Editing a minibinder against an N-acetyltransferase domain

A tryptophan on a helix, beside the chain's first strand, marks this site on an N-acetyltransferase domain-containing protein. Its partner is an 86-residue minibinder. Structures and effects here are expected from a structure prediction model, and real binding may differ.

Target: MTELTFRDALPADIPTMLMLSHAGDPRGSDTPPLDPASLEDPRYRAAFDAITADPNHRLIVAERSGEVVGTLQISILPGLPRFGMSRGLLENVHIRADQRGNGLGSAMVLWAIERCREAGCGIVQLTSNKVRLDAHRFYRKLGFEPSHEGFKLML

Starting binder: GSNPNATTLVLIEEKTFPIPGTDEEVTAQVYQNKKDKSPLFFVMSEVEEDKLEDLKGKIKNFALDVLAKLGLELTEKDEYQIKAML

Folding the sequences together gives this model.
């Protein structure tokens, strides 16, 4: 019952956002254990500051009952093709496991799509790990089409 | 306080639909922006799409009934959101 708030993340949210990301790691049981001390690495605060200083990027948390239960990053990407159409990019979409299946994920992503539309984006895009079939069904249900391949090169 | 980028959504309606041939249910939910009473969001339980096929029409009608009760006209944006959630 049953307020759901989406807001910009604060520095105090960093540990929770990192824990949500770790719990959703696509490696599943092969994911290295989370070292709690690593959550205080100053490189995370530096990254947070860099992201939030740029108006084209937003770190978002979803709150329910005073707890942060979800997170994502929204980026607005200018583009030259298609008459200069901007694109929204969603990254690091995570919902706390005990909140899955109650519609929270859909609400968060639809909210993010609306933010991209308000910013003038003509398309919203994301990538999802190919092994995450539950995530693929989730995004297709929301109208995303897997029309392109994602390529990664580790540096 | 005032955070112009924050949005608080309040659940204002929900309806539960039994899935035929199972003991499972799907719950459709409508949220409304607490501050300005807009936008209206339609959210439902994240269940396998093939289990929802027989329910899609009923869930759409629920969403339309809620819009009508609120005195809201169906927009192209609303149609997209309803279809995207089904």
């Amino acid at each position: 019952m049953t307020e759901l708030t989406f807001r910009d993340a604060l520095p105090a949210d960093i540990p929770t956002m990192l824990m949500l990301s770790h719990a959703g790691d696509p490696r599943g049981s092969d994911t290295p254990p989370l070292d709690p001390a690593s959550l205080e690495d100053p490189r995370y605060r530096a990254a947070f500051d860099a992201i939030t200083a740029d108006p084209n990027h937003r770190l978002i948390v979803a709150e329910r009952s005073g707890e942060v239960v979800g997170t994502l990053q929204i980026s607005i990407l200018p583009g030259l093709p298609r008459f200069g159409m901007s694109r929204g990019l969603l990254e690091n979409v995570h919902i706390r496991a005990d909140q899955r299946g109650n519609g929270l994920g859909s609400a968060m992503v639809l909210w993010a799509i609306e933010r991209c539309r308000e910013a003038g984006c003509g398309i919203v895009q994301l990538t999802s790990n190919k092994v995450r079939l539950d995530a693929h069904r989730f995004y297709r249900k929301l109208g995303f089409e897997p029309s392109h391949e994602g390529f990664k090169l580790m540096l | 306080g005032s955070n112009p980028n924050a949005t608080t959504l309040v659940l204002i309606e929900e309806k539960t639909f039994p899935i035929p041939g199972t003991d499972e249910e799907v719950t459709a939910q409508v949220y409304q922006n607490k501050k300005d009473k807009s936008p209206l969001f339609f959210v439902m339980s994240e269940v396998e799409e093939d289990k929802l096929e027989d329910l899609k029409g009923k869930i759409k009608n629920f969403a339309l009934d809620v819009l009508a009760k609120l005195g809201l006209e169906l927009t192209e944006k609303d149609e997209y959101q309803i279809k995207a959630m089904l």

The binder's first strand pairs with the target's: T7, L9 and L11 form backbone hydrogen bonds with target F6, L4 and T2, respectively. Binder T7 and F41 also touch the tryptophan, W111. Edits always name binder residues, and each design is built on the running best, initially this starting binder.

With T7A/T8A/L9E/V10F, predicted affinity falls far below the start. No reliable pose emerges. All four positions lie in the pairing strand, and the edits remove the hydroxyls that could bond to target W111 and T5 while putting a charge where leucine meets target F6. Any of these could be responsible.

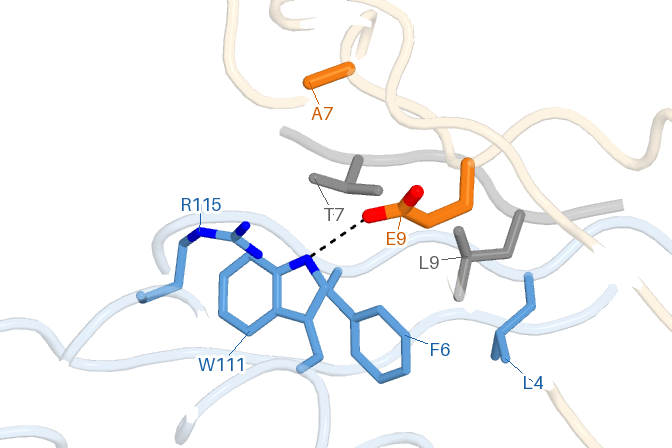
L9E and T7A near target L4, F6, W111 and R115, with old side chains gray, new ones orange and target residues blue. In every panel, a dashed line is a polar contact in that particular model; the text goes by what most predictions agree on, which may be fewer bonds.

N3G/Q81P/A84I keeps predicted affinity near baseline and is not retained. Loop residue N3 and second-helix residue Q81 only graze the target beforehand. Position 84 loses its contact with target L142, but binder M85 takes it up, which may compensate.

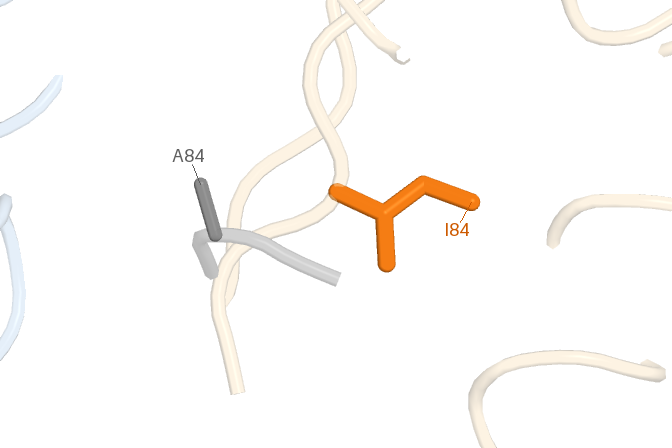
A84I, with the old binder laid onto the new pose and no target residue close enough to draw.

F41M probably enhances recognition of the target greatly, per the model, and becomes the running best. On the third strand, phenylalanine rests against target L110 and W111; methionine keeps both and adds A107. Its flexible, nonpolar chain plausibly fits this helix face better than a rigid ring.

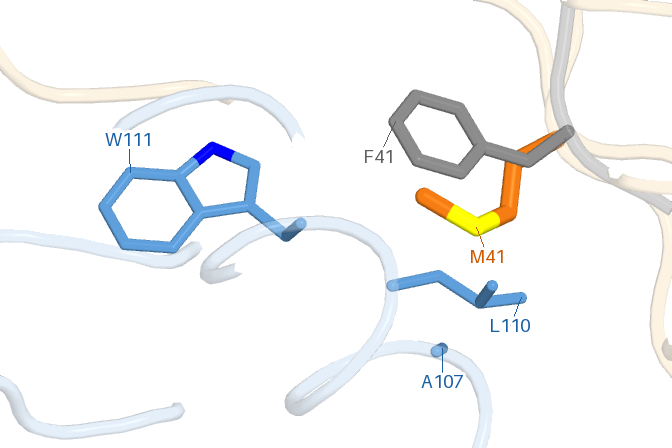
F41M beside target A107, L110 and W111.

The model places A6S level with the running best, which stands. Either small side chain in this loop lies against target R7. Binder N5 gains a backbone hydrogen bond to target R58, with no evident benefit.

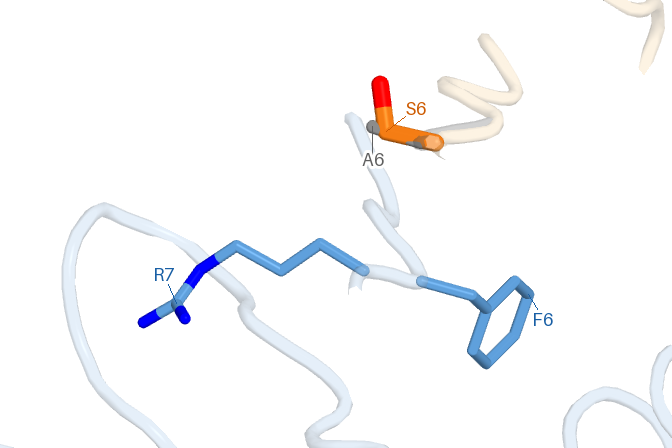
A6S beside target F6 and R7.

Following A6S/Q29K/N61A, expected affinity decreases. K29, on the second strand, gains a hydrogen bond to the backbone of target N102, while first-helix position 61 makes no lasting contact. Binder M41 loses target A107 and W111 as binder L40 and F42 move in, suggesting a less favorable seating of the third strand.

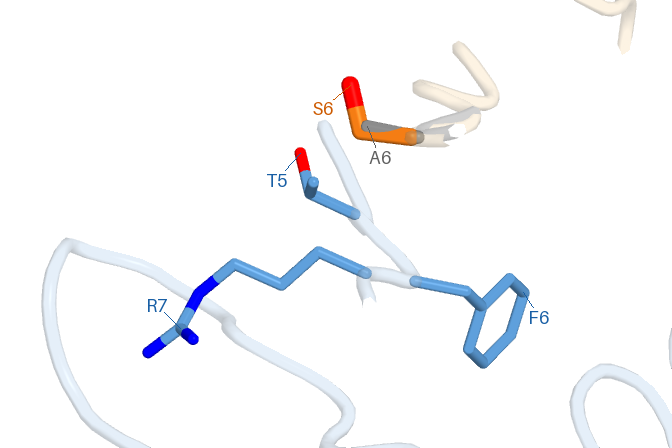
A6S with target T5, F6 and R7.

L9V/Q29E/S45A sharply lowers predicted affinity, and the model cannot place the binder with confidence. Q29 and loop residue S45 only brush the target near N102 beforehand. Valine's shorter reach toward target F6 is a plausible cause, though it is not tested alone.

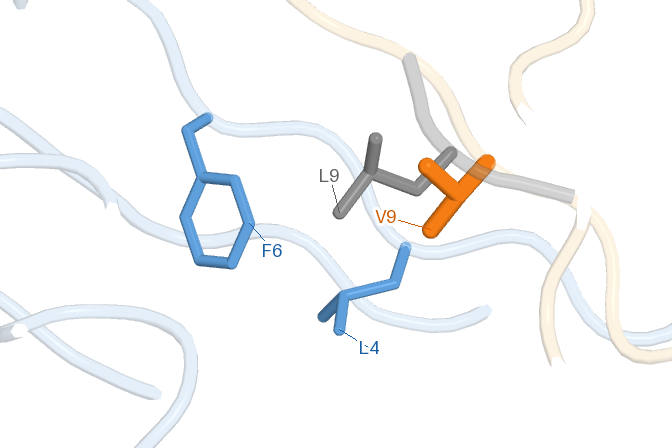
L9V beside target L4 and F6.

A6S/K51Y/D78Y probably improves recognition in the model and is carried forward. Loop residue Y51 skims target K141, and Y78, in the second helix, makes no steady contact. Binder L40 gains target A107 and L110 while M41 loses A107 and W111. A similar exchange has just accompanied a loss, so the contacts do not explain this gain. Since A6S alone is neutral, the tyrosines are the likelier contributors.

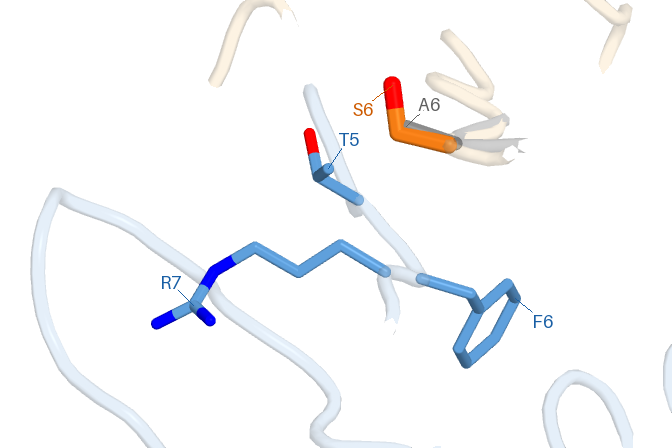
A6S next to target T5, F6 and R7.

A84D is computed to fall below the running best. Alanine in the second helix packs against target L142; aspartate does not, and binder K77 also loses its packing on target E114 and R117. Isoleucine gave up L142 in a neutral design, so the trouble may be a charge beside this nonpolar patch.

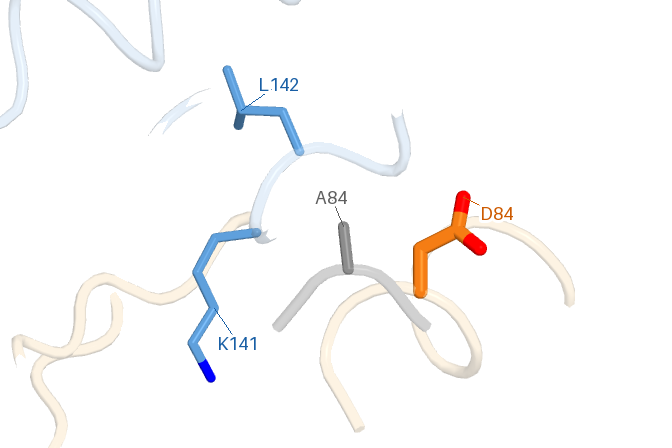
A84D near target K141 and L142.

With N3Y/F42Q/Y80L, predicted affinity drops steeply, leaving no dependable pose. In the running best, N3 is peripheral, but third-strand F42 covers target G103, S106, A107 and L110. Second-helix Y80 meets target L110 and I113 and hydrogen-bonds to the backbone of L142. Losing both rings probably strips away much nonpolar packing, and leucine cannot supply that bond.

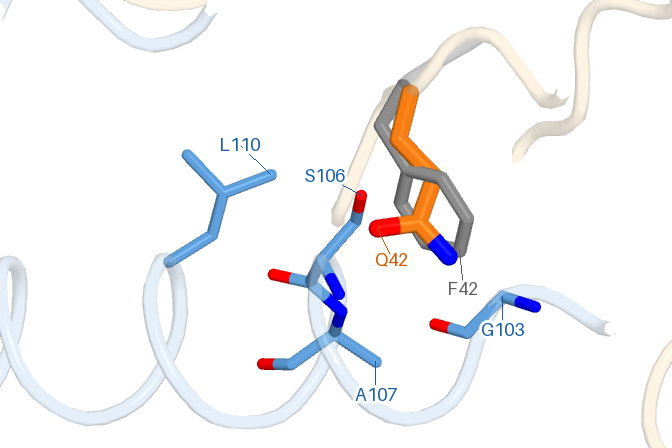
F42Q, laid onto the earlier design's pose, with target G103, S106, A107 and L110.

E76W lowers predicted affinity from the baseline. In the second helix, glutamate only just reaches target R117, whereas tryptophan packs against it. The extra contact does not pay, perhaps because an acid better complements the arginine's positive charge.

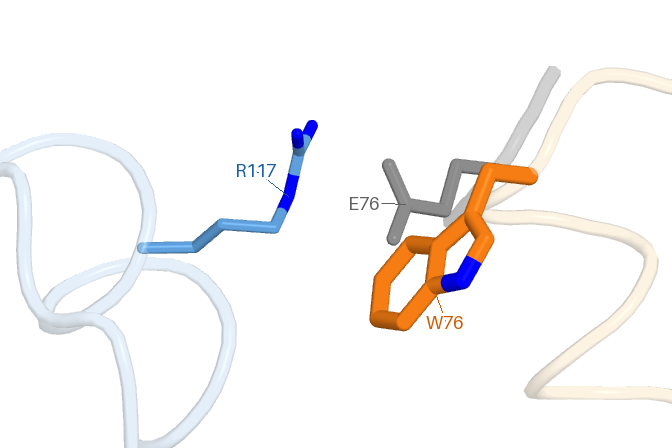
E76W beside target R117.

Per the model, L9W/E48K/A84G probably impairs recognition severely. The binder finds no convincing placement. Tryptophan may crowd target F6, lysine at loop position 48 replaces a salt bridge to target R137 with a like charge, and glycine removes the methyl that meets target L142.

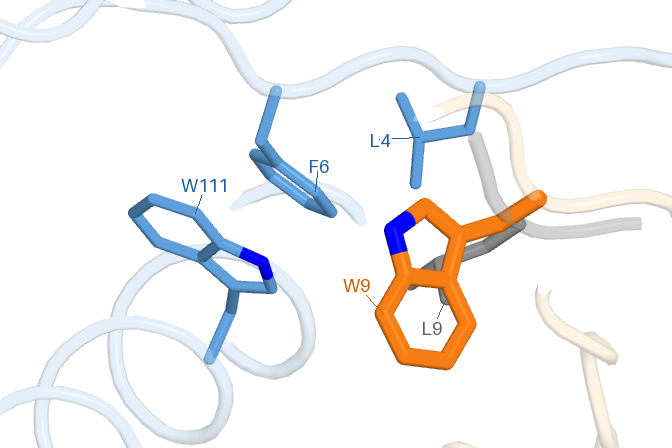
L9W near target L4, F6 and W111.

The prediction puts S6H/L11N/Y51F far below the running best. H6 adds target T5 to its R7 contact, N11 keeps the backbone bond to target T2, and F51 loses a faint touch on target K141. Binder L40 and F42 lose helix contacts while M41 regains some. These shifts do not readily account for so large a drop.

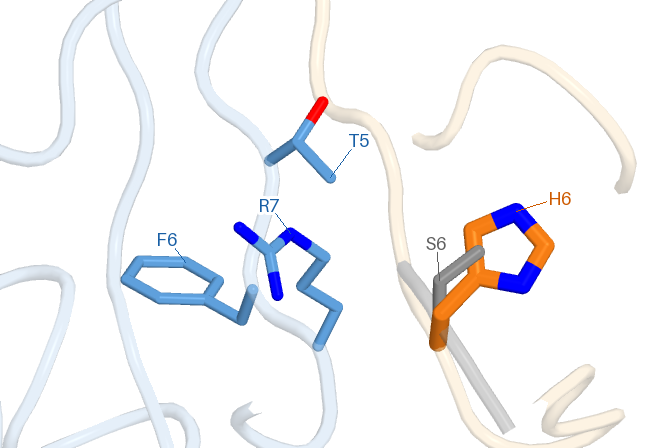
S6H beside target T5, F6 and R7.

After Q29L/M41V/E48Q, expected affinity declines. Positions 29 and 41 make only glancing contact, before and after. Neutral Q48 cannot keep the salt bridge to target R137, and binder L40 and F42 lose packing on the target helix. Either loss could contribute.

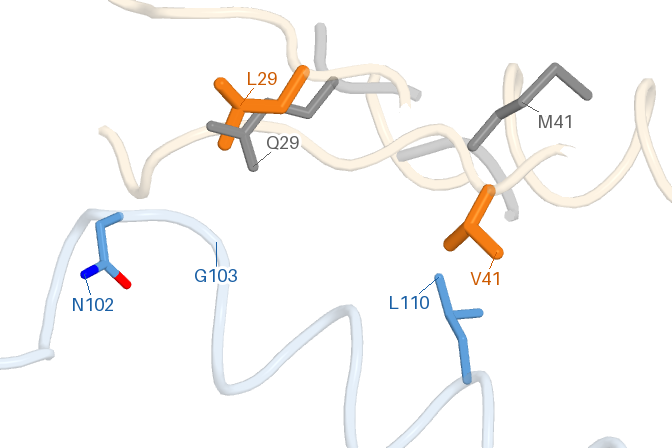
Q29L and M41V with target N102, G103 and L110.

P39D/M44A/E49K/Q81N raises predicted affinity and becomes the running best. D39, on the third strand, and K49, in a loop, make no steady contact, and N81 brushes target L110. Shortening third-strand M44 gives up packing on target N102 and G103, while binder M41 again meets A107, L110 and W111 as L40 and F42 lose contacts. The strand may sit better, but no single edit can take the credit.

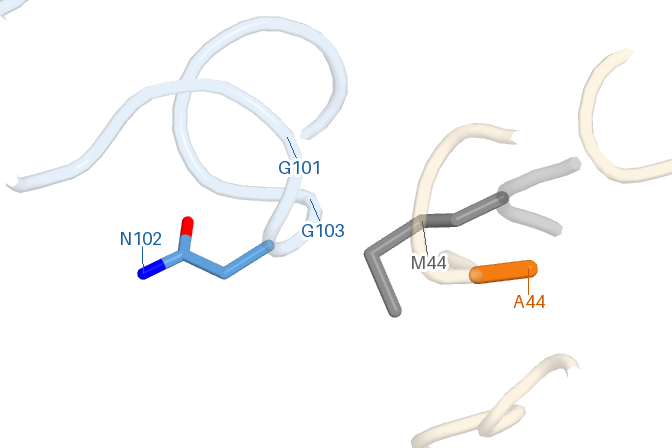
M44A beside target G101, N102 and G103.

L9I/L11Q/A84G/L86I probably weakens recognition, according to the model. The strands stay paired, and I9 packs on target L4 as well as F6. However, Q11 loses side-chain packing on target T2, G84 leaves target L142, and terminal I86 loses a light touch on target K141. Reduced nonpolar contact is a reasonable explanation.

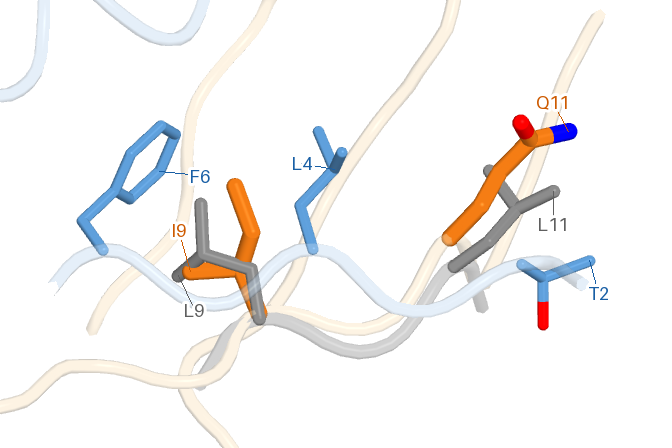
L9I and L11Q with target T2, L4 and F6.

L9F/L11R/Y31D/A84G is predicted to sit far below the running best. Its pose is too uncertain to read contacts from. The edits replace both leucines of the pairing strand, remove the second-strand tyrosine that hydrogen-bonds to target R64, and again delete the methyl facing target L142, so the cause cannot be separated.

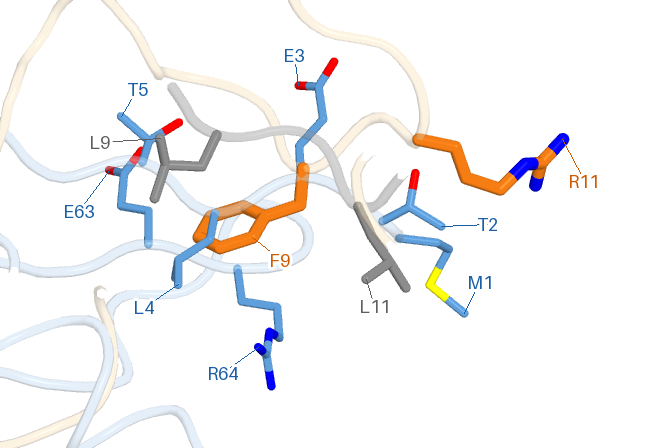
L9F and L11R, laid onto the earlier design's pose, with target M1 through T5, E63 and R64.

With S6R, predicted affinity is maintained, and the running best stands. Arginine adds packing on target T5 and a salt bridge to target E63, but sits near the like charge of target R7, and binder N5 loses its bond to target R58. These effects may cancel.

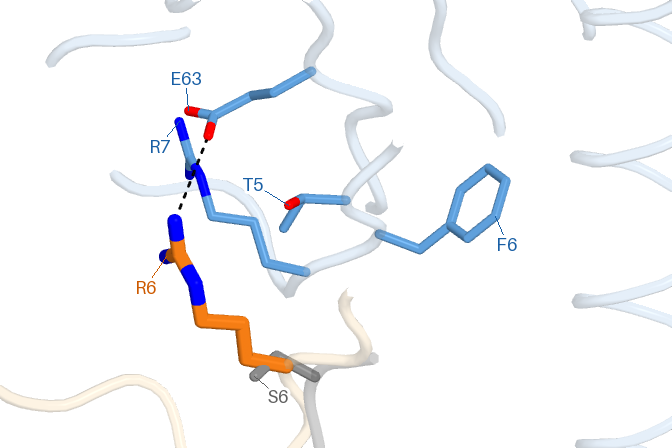
S6R with target T5, F6, R7 and E63.

S6W/T8H/M85Q/L86Q greatly lowers predicted affinity. W6 still lies on target R7, H8 hydrogen-bonds to target E3 and T5, second-helix Q85 bonds to target S106, and Q86 still skims target K141. Binder N5 loses target R58 and binder V43 loses target A107. New hydrogen bonds evidently guarantee nothing, and the contacts leave the size of the drop unexplained.

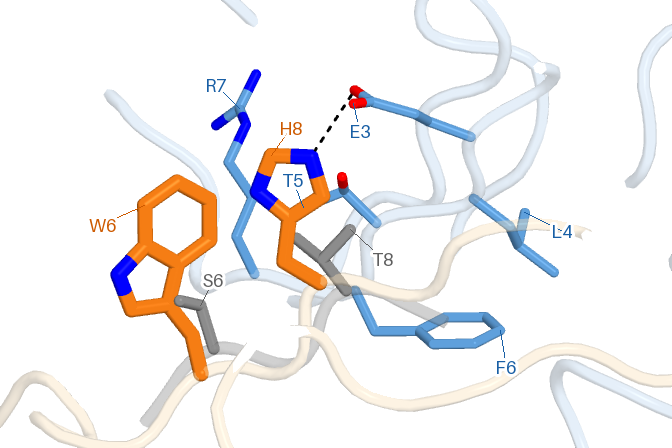
T8H and S6W with target E3, L4, T5, F6 and R7.

The overall best design carries A6S/P39D/F41M/M44A/E49K/K51Y/D78Y/Q81N. It is predicted to bind far better than the start, with a confidently modelled interface.

Final binder: GSNPNSTTLVLIEEKTFPIPGTDEEVTAQVYQNKKDKSDLMFVASEVEKDYLEDLKGKIKNFALDVLAKLGLELTEKYEYNIKAML

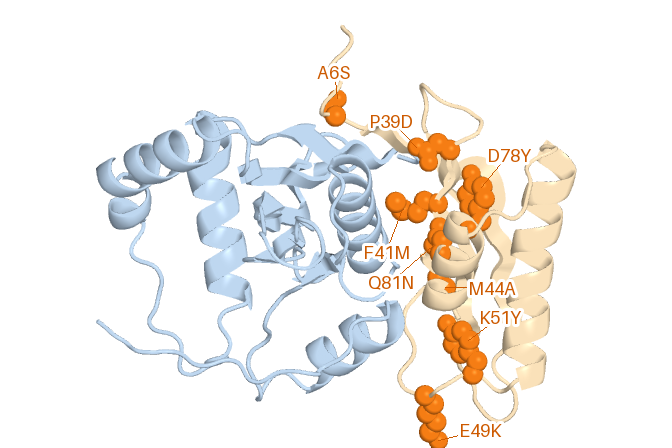
The final complex, with the target pale blue, the binder pale orange and side chains that differ from the start as orange spheres.

The predictions favor a binder that pairs a strand with target T2, L4 and F6 and covers the neighboring helix. On that strand, they favor threonines at binder positions 7 and 8, bonding to target W111 and T5, and leucines at 9 and 11. Every design replacing any of these fares worse, although always with other edits present. The clearest single gain is flexible, nonpolar methionine at binder position 41, facing target A107, L110 and W111.

Around this core, the favored binder keeps Y80 against target L110, a small nonpolar A84 against target L142, and K34, Y31 and K77 toward target E3, R64 and E114, respectively. Binder position 6 tolerates alanine, serine or arginine. The predictions argue against aspartate at binder position 84 and tryptophan at 76 and, less directly, against giving up binder F42 or the acid at 48.